# What does ribosomal protein uL22 want from a minibinder?

A tyrosine sits among leucines and valines on a helical face of bacterial uL22, a protein of the large ribosomal subunit. This patch and its charged borders are the target of a three-helix minibinder of 69 residues.

Target sequence: MEAICRARYLKISQKKMIRFINVVRGRRLDLVLEYLDTLPHKGAKYLAKALRSAYANLVNNKGSKAKMSEVFVKDIAVNQAFSLKRVMPRARGSADIIRRRFCSLYVVVSDELNSVKG

Starting binder sequence: PSPAELYDRMEKLFDDFYEKMAEEDDPEIQKELEKDFIRENLEVIKEAPGDPEIKKRKLKAFKYILAEL

All structures and binding outcomes here are computed predictions, and none comes from an experiment. Each variant is made from the best design so far, called the reference, and compared with it.

## Y7V

Tyr7, in the binder's first helix, rests against target Pro40. Is Y7V expected to increase affinity?

No, little change is expected, and the starting design remains the reference. Val7 makes no lasting contact with the target, which suggests that the ring's contact with the proline contributes little.

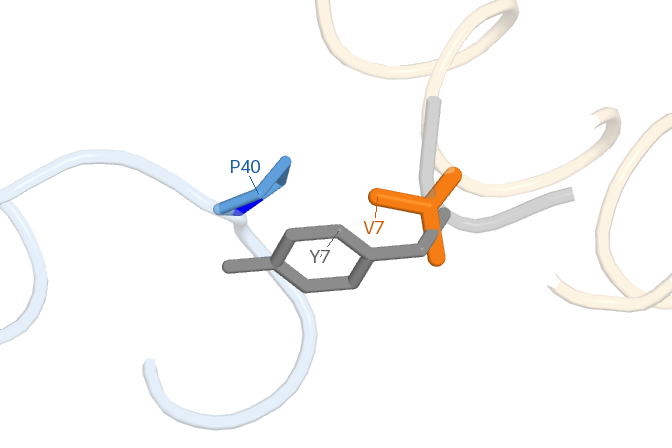
Y7V beside target Pro40, with the old side chain in gray, the new one in orange and the target in blue. The close-ups each come from a single predicted structure, whose polar contacts are dashed; the text counts only contacts that most of the models share.

## M10H, E34F and E68L

Binder Met10 in the first helix touches target Thr38 and Pro40, and the binder's own Glu34 in the second meets target Val23. Glu68 in the third lies against target Arg27, with a backbone hydrogen bond to it. Would M10H, E34F and E68L together make the binder better?

Probably not; it looks worse, and all three are dropped. The variant cannot be placed reliably on the target, and no single replacement can be blamed.

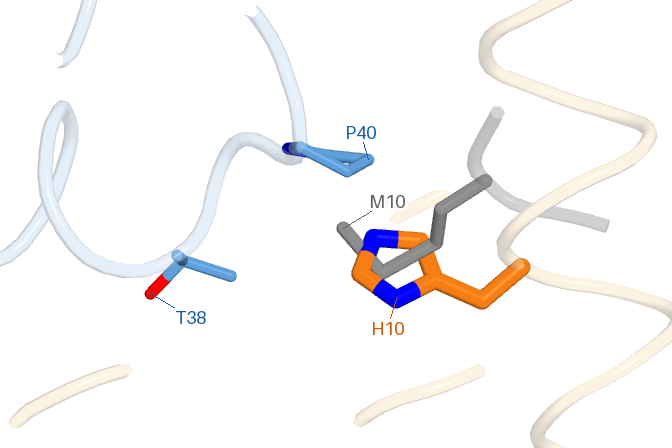
M10H with target Thr38 and Pro40.

## E68Q

Glu68, near the binder's end, touches target Arg27 and shares a backbone hydrogen bond with it. Does E68Q show enhanced predicted affinity over the reference?

Yes, and it becomes the new reference. Gln68 keeps both interactions, as a side chain of similar shape might. The unchanged contacts leave the gain unexplained.

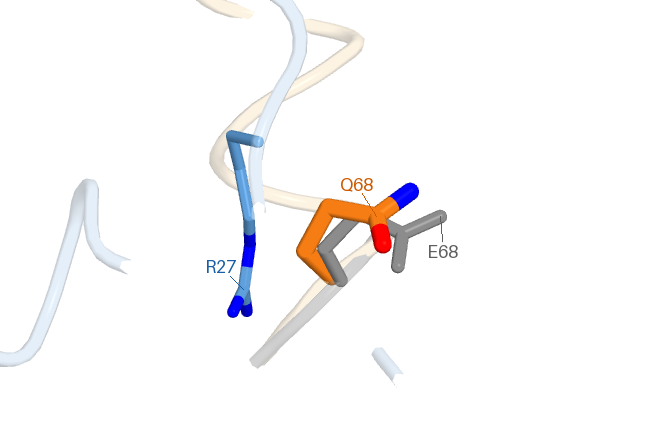
E68Q with target Arg27.

## Y64A

Tyr64, in the binder's third helix, lies across target Arg27, Arg28 and Leu31 and hydrogen-bonds to the Arg28 backbone. Assume Y64A is introduced: is binding predicted to drop?

Yes, sharply, so Tyr64 stays. No dependable binding arrangement emerges. A methyl group can neither cover the ring's surface nor supply its hydrogen bond, which probably accounts for the loss.

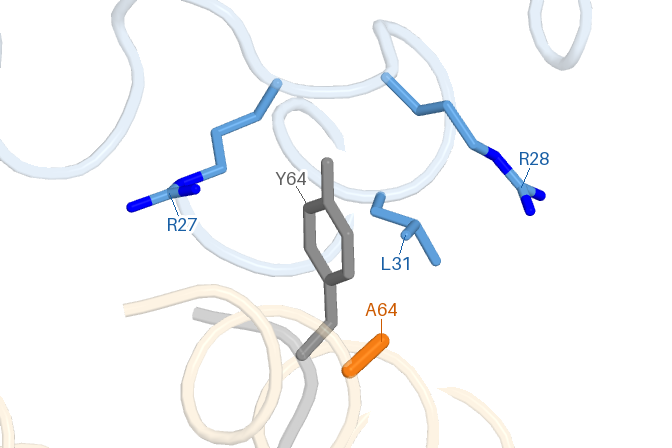
Y64A with target Arg27, Arg28 and Leu31.

## Y7L

Here leucine replaces the binder tyrosine that touches target Pro40. After Y7L, does predicted binding go down?

No, it stays about level, and the reference is kept. Leu7 only grazes the proline. As with valine, the likely reading is that this position does not need an aromatic ring.

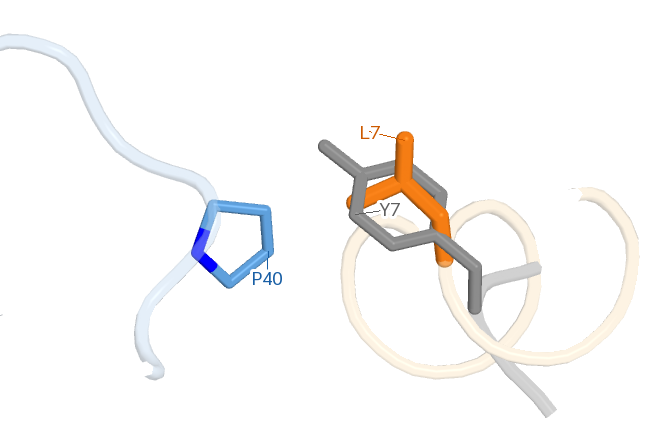
Y7L with target Pro40.

## Y64E

Binder Tyr64 contacts target Leu31 and the positively charged Arg27 and Arg28. Is Y64E expected to increase affinity?

No, a large decrease is expected, and the replacement is discarded. The binder's position becomes uncertain. Although glutamate can pair with arginine, charge seems a poor substitute for a broad ring whose hydroxyl can reach the target backbone.

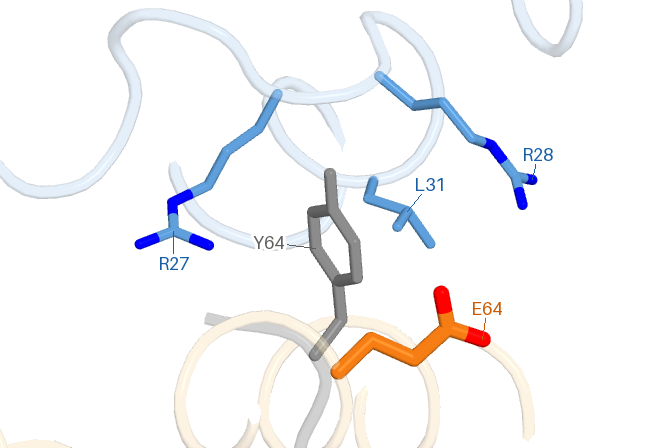
Y64E with target Arg27, Arg28 and Leu31.

## K58E

Lys58, in the binder's third helix, forms a salt bridge with target Glu34 and a hydrogen bond with target Thr38. Would K58E make the binder better?

Probably not; it looks far worse, and the reference keeps lysine. No trustworthy complex is predicted. The replacement puts a negative charge near target Glu34 and Asp37, plausibly turning attraction into repulsion.

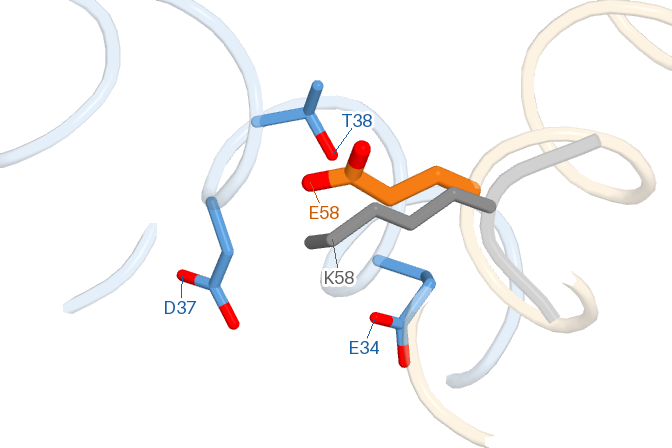
K58E, overlaid on the earlier design's pose, with target Glu34, Asp37 and Thr38.

## M10L, I45K and Y64N

Binder Met10 meets target Thr38 and Pro40, Ile45 in the second helix just brushes Thr38, and Tyr64 covers target Arg27, Arg28 and Leu31. Does the variant with M10L, I45K and Y64N show enhanced predicted affinity?

No, it is greatly diminished, and none of the replacements is kept. The variant has no well-defined place on the target. Losing the Tyr64 ring could be enough, given the alanine and glutamate results, but the other changes may contribute.

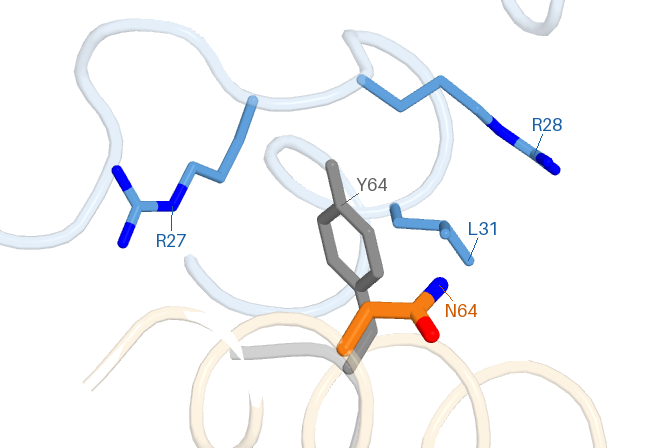
Y64N, overlaid on the earlier design's pose, with target Arg27, Arg28 and Leu31.

## I65V

Ile65, in the binder's third helix, nestles against target Val23 and Tyr35, the tyrosine within the patch. If I65V is introduced, is binding predicted to drop?

Yes, steeply, so Ile65 stays. Valine is only one carbon smaller, yet the binder can no longer be positioned with confidence. This nonpolar spot appears to need the full reach of isoleucine.

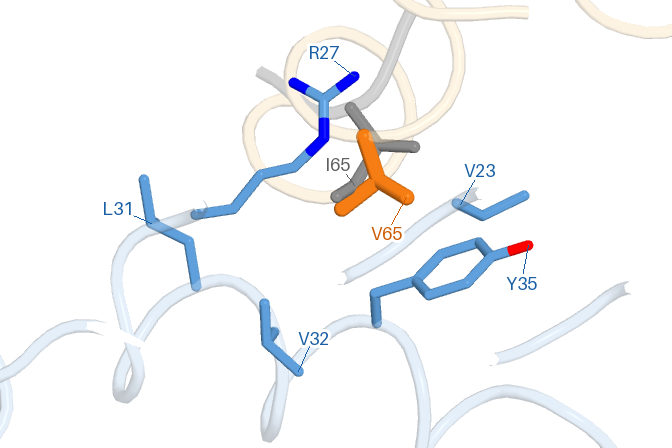
I65V with target Val23, Arg27, Leu31, Val32 and Tyr35.

## Y18D

Tyr18, in the binder's first helix, leans on target Lys16. After Y18D, does predicted binding go down?

No, it goes up by a wide margin, and this variant becomes the reference. Asp18 forms salt bridges with target Lys16 and Arg19, and neighbouring binder Phe17 gains contact with Arg19. A carboxylate probably suits this positively charged edge better than a neutral ring does.

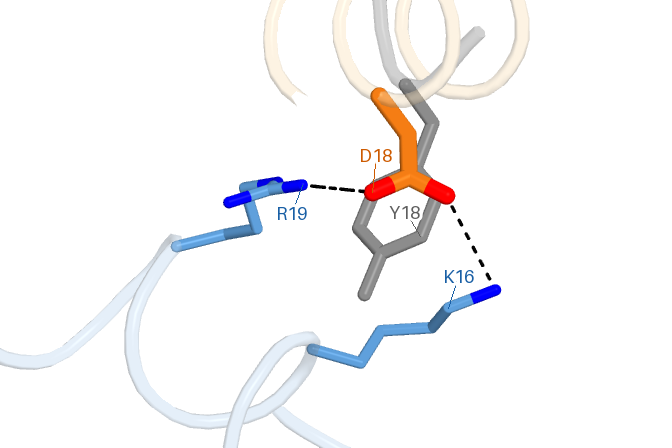
Y18D with target Lys16 and Arg19.

## D25S, F37Y and K58R

Binder Asp25 lies in a loop with no lasting target contact, and Phe37 in the second helix touches target Leu39. Binder Lys58 pairs with target Glu34 and hydrogen-bonds to Thr38. Are D25S, F37Y and K58R together expected to increase affinity?

Yes, an increase is expected, and all three are carried forward. Ser25 still has no regular partner, while Tyr37 hydrogen-bonds to target His41. Arg58 lies against Thr38 without the lysine's salt bridge or hydrogen bond, and binder Met10 loses contact with Thr38. The added hydroxyl may help, but no variant separates its effect from the others.

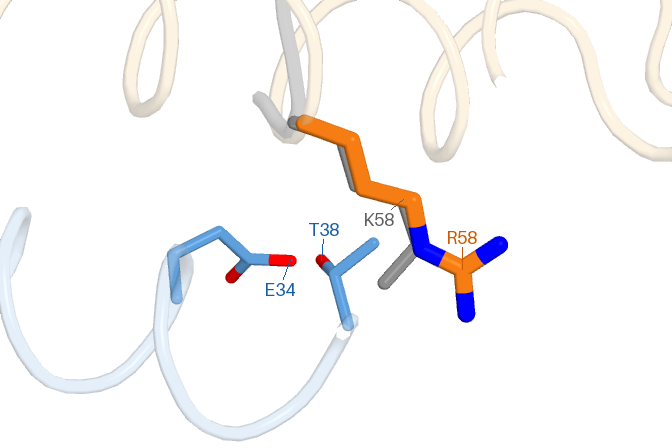
K58R with target Glu34 and Thr38.

## R57Y

Arg57, in the binder's third helix, lies alongside target Glu34 and forms a salt bridge with it. Would R57Y make the binder better?

Probably not; it looks worse, so Arg57 stays. Tyr57 hydrogen-bonds to target Asp30 and touches Leu31 and Glu34, while binder Arg58 leaves target Thr38 to take over the salt bridge. The new contacts apparently do not make up for one less positive charge beside this acidic stretch.

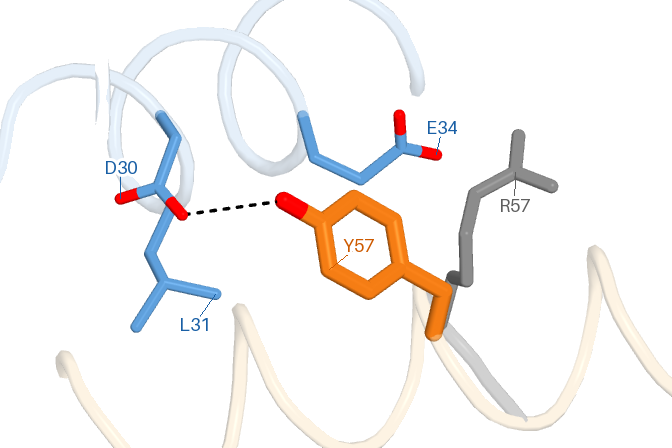
R57Y with target Asp30, Leu31 and Glu34.

## K60R

Lys60, in the binder's third helix, rests on target Leu31. Does K60R show enhanced predicted affinity over the reference?

No, the two are comparable, and lysine is retained. Arg60 keeps the Leu31 contact and comes close to the like charge of target Arg28, apparently at little net cost.

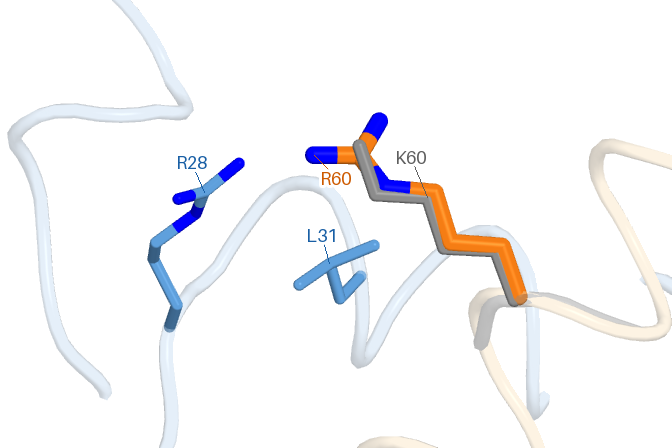
K60R with target Arg28 and Leu31.

## K60L

Leucine removes the charge from binder Lys60, where it meets target Leu31. Assume K60L is introduced: is binding predicted to drop?

No, it is predicted to stay roughly level, and the reference stands. Leu60 also touches Leu31, and elsewhere binder Asp18 settles against target Lys16. Lysine, arginine and leucine all offer a hydrocarbon stretch, which may be all this contact needs.

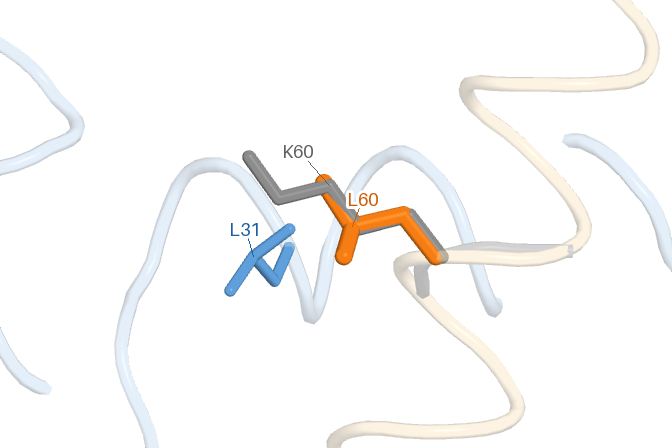
K60L with target Leu31.

## E11N

Glu11, in the binder's first helix, sits against target Pro40. After E11N, does predicted binding weaken?

No, it holds about steady, and the replacement is not adopted. Asn11 trades the proline contact for a hydrogen bond to target His41, seemingly an even exchange.

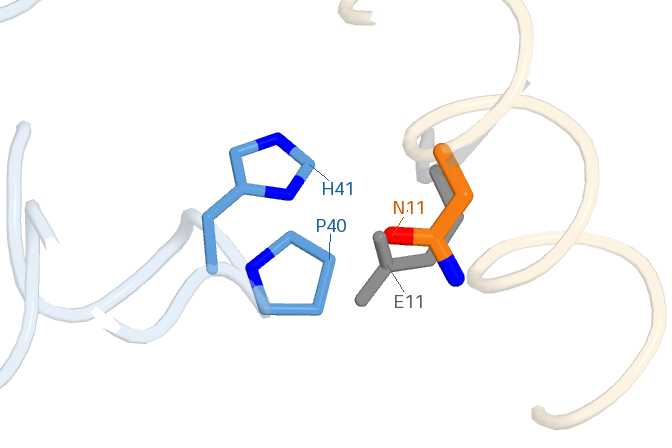
E11N with target Pro40 and His41.

## F14I, N41Q and F62L

Binder Phe14 in the first helix contacts target Arg19, Phe20 and His41. Asn41 in the second skims target Leu39, and Phe62 in the third presses against target Tyr35, Thr38 and Leu39. Are F14I, N41Q and F62L expected to increase affinity?

No, a large decrease is expected, and the set is dropped. The predicted complex is too uncertain to show new contacts. Replacing two rings with smaller side chains may leave gaps, though the individual effects are unknown.

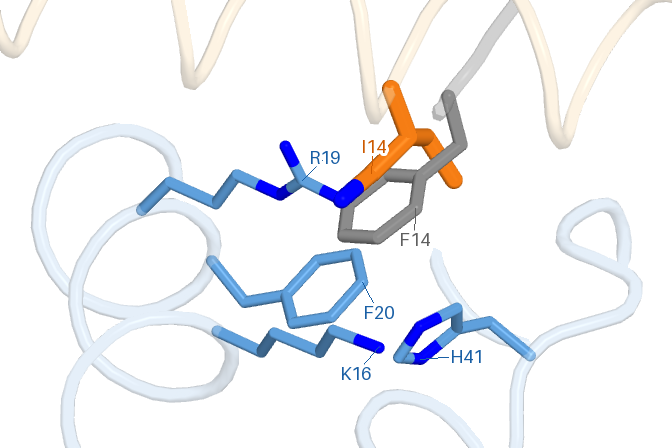
F14I with target Lys16, Arg19, Phe20 and His41.

## Q68D

Binder Gln68 lies against target Arg27 and makes a backbone hydrogen bond with it. Would Q68D make the binder better?

Probably not; it looks about the same, so Gln68 stays. The shorter Asp68 hardly reaches Arg27, but binder Tyr64 and Ile65 gain backbone hydrogen bonds to that residue, perhaps compensating. Since aspartate is tolerated, loss of negative charge alone is unlikely to explain the gain from E68Q.

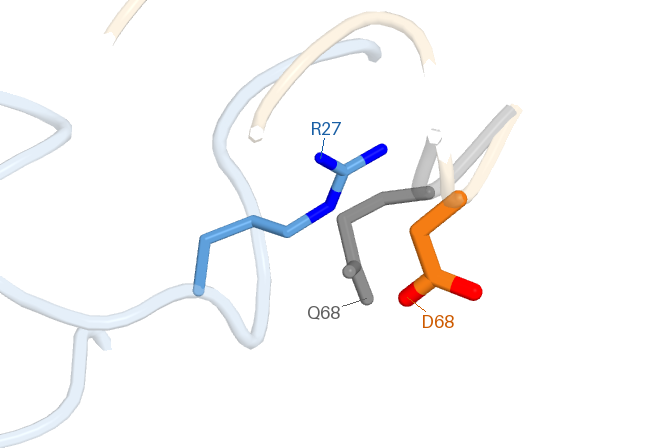
Q68D with target Arg27.

## R58L

Binder Arg58 rests against target Thr38. If R58L is introduced, is binding predicted to drop?

Yes, a large drop is predicted, and arginine is kept. Leu58 still touches Thr38, and binder Met10 regains contact there. However, binder Tyr37 loses its hydrogen bond to target His41, and binder Ala61 parts from target Tyr35. Together with K58E, this suggests that a long, positive side chain matters here even without a direct salt bridge.

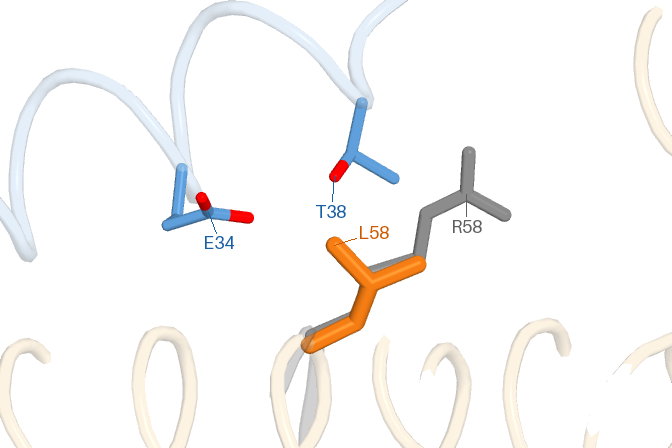
R58L with target Glu34 and Thr38.

## E11L, F14M and I45Y

Binder Glu11 touches target Pro40, Phe14 sits among target Arg19, Phe20 and His41, and Ile45 meets target Thr38. Does the variant with E11L, F14M and I45Y show enhanced predicted affinity?

No, it is much diminished, and the reference is unchanged. No convincing bound arrangement is found. Losing the Phe14 ring is a plausible cause, but so is crowding from the larger Tyr45, and a role for Leu11 cannot be excluded.

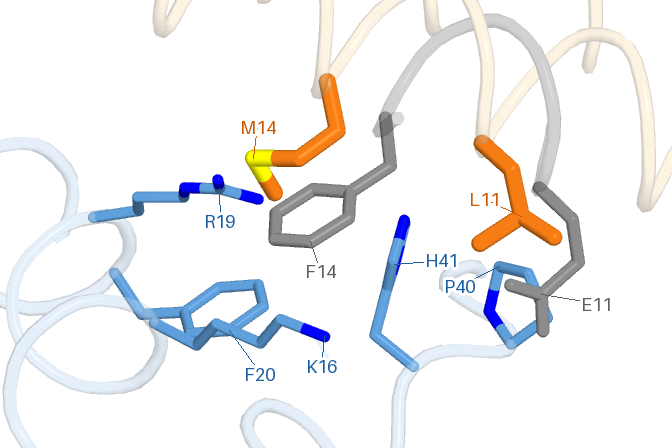
F14M and E11L with target Lys16, Arg19, Phe20, Pro40 and His41.

## Which design comes out best?

The best design carries Y18D, D25S, F37Y, K58R and E68Q. It is predicted to bind far better than the starting design, and its interface is modelled with confidence.

Final binder sequence: PSPAELYDRMEKLFDDFDEKMAEESDPEIQKELEKDYIRENLEVIKEAPGDPEIKKRRLKAFKYILAQL

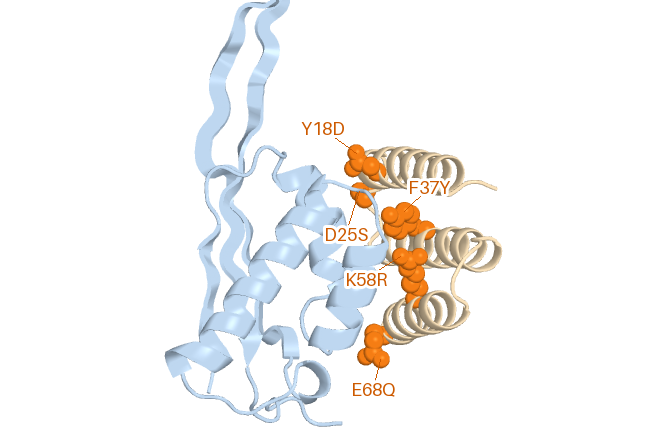
The final complex, with the target in pale blue, the binder in pale orange and the side chains that differ from the start as orange spheres.

## What do the predictions favor against this target?

They favor a close nonpolar fit between the binder's third helix and the patch around target Tyr35. Binder Tyr64 covers target Arg27 and Leu31 and hydrogen-bonds to the Arg28 backbone, while Ile65 reaches target Val23 and Tyr35. Binder Ala61 and Phe62 complete this surface, although neither is tested alone.

They also favor complementary charges at the borders. Binder position 18 suits an aspartate facing target Lys16 and Arg19, and the salt bridge to Arg19 persists in the final model. Positions 57 and 58 suit long, positive side chains near target Glu34. Binder Phe14 and Tyr37, both reaching target His41, seem worth keeping, though the evidence comes only from combined replacements.

Binder positions 7, 11 and 60 tolerate the single replacements tried, and position 68 does about as well with aspartate as with glutamine. The changes to avoid, by these predictions, are removing the ring at 64, shortening Ile65 and giving up the positive charge at 57 or 58.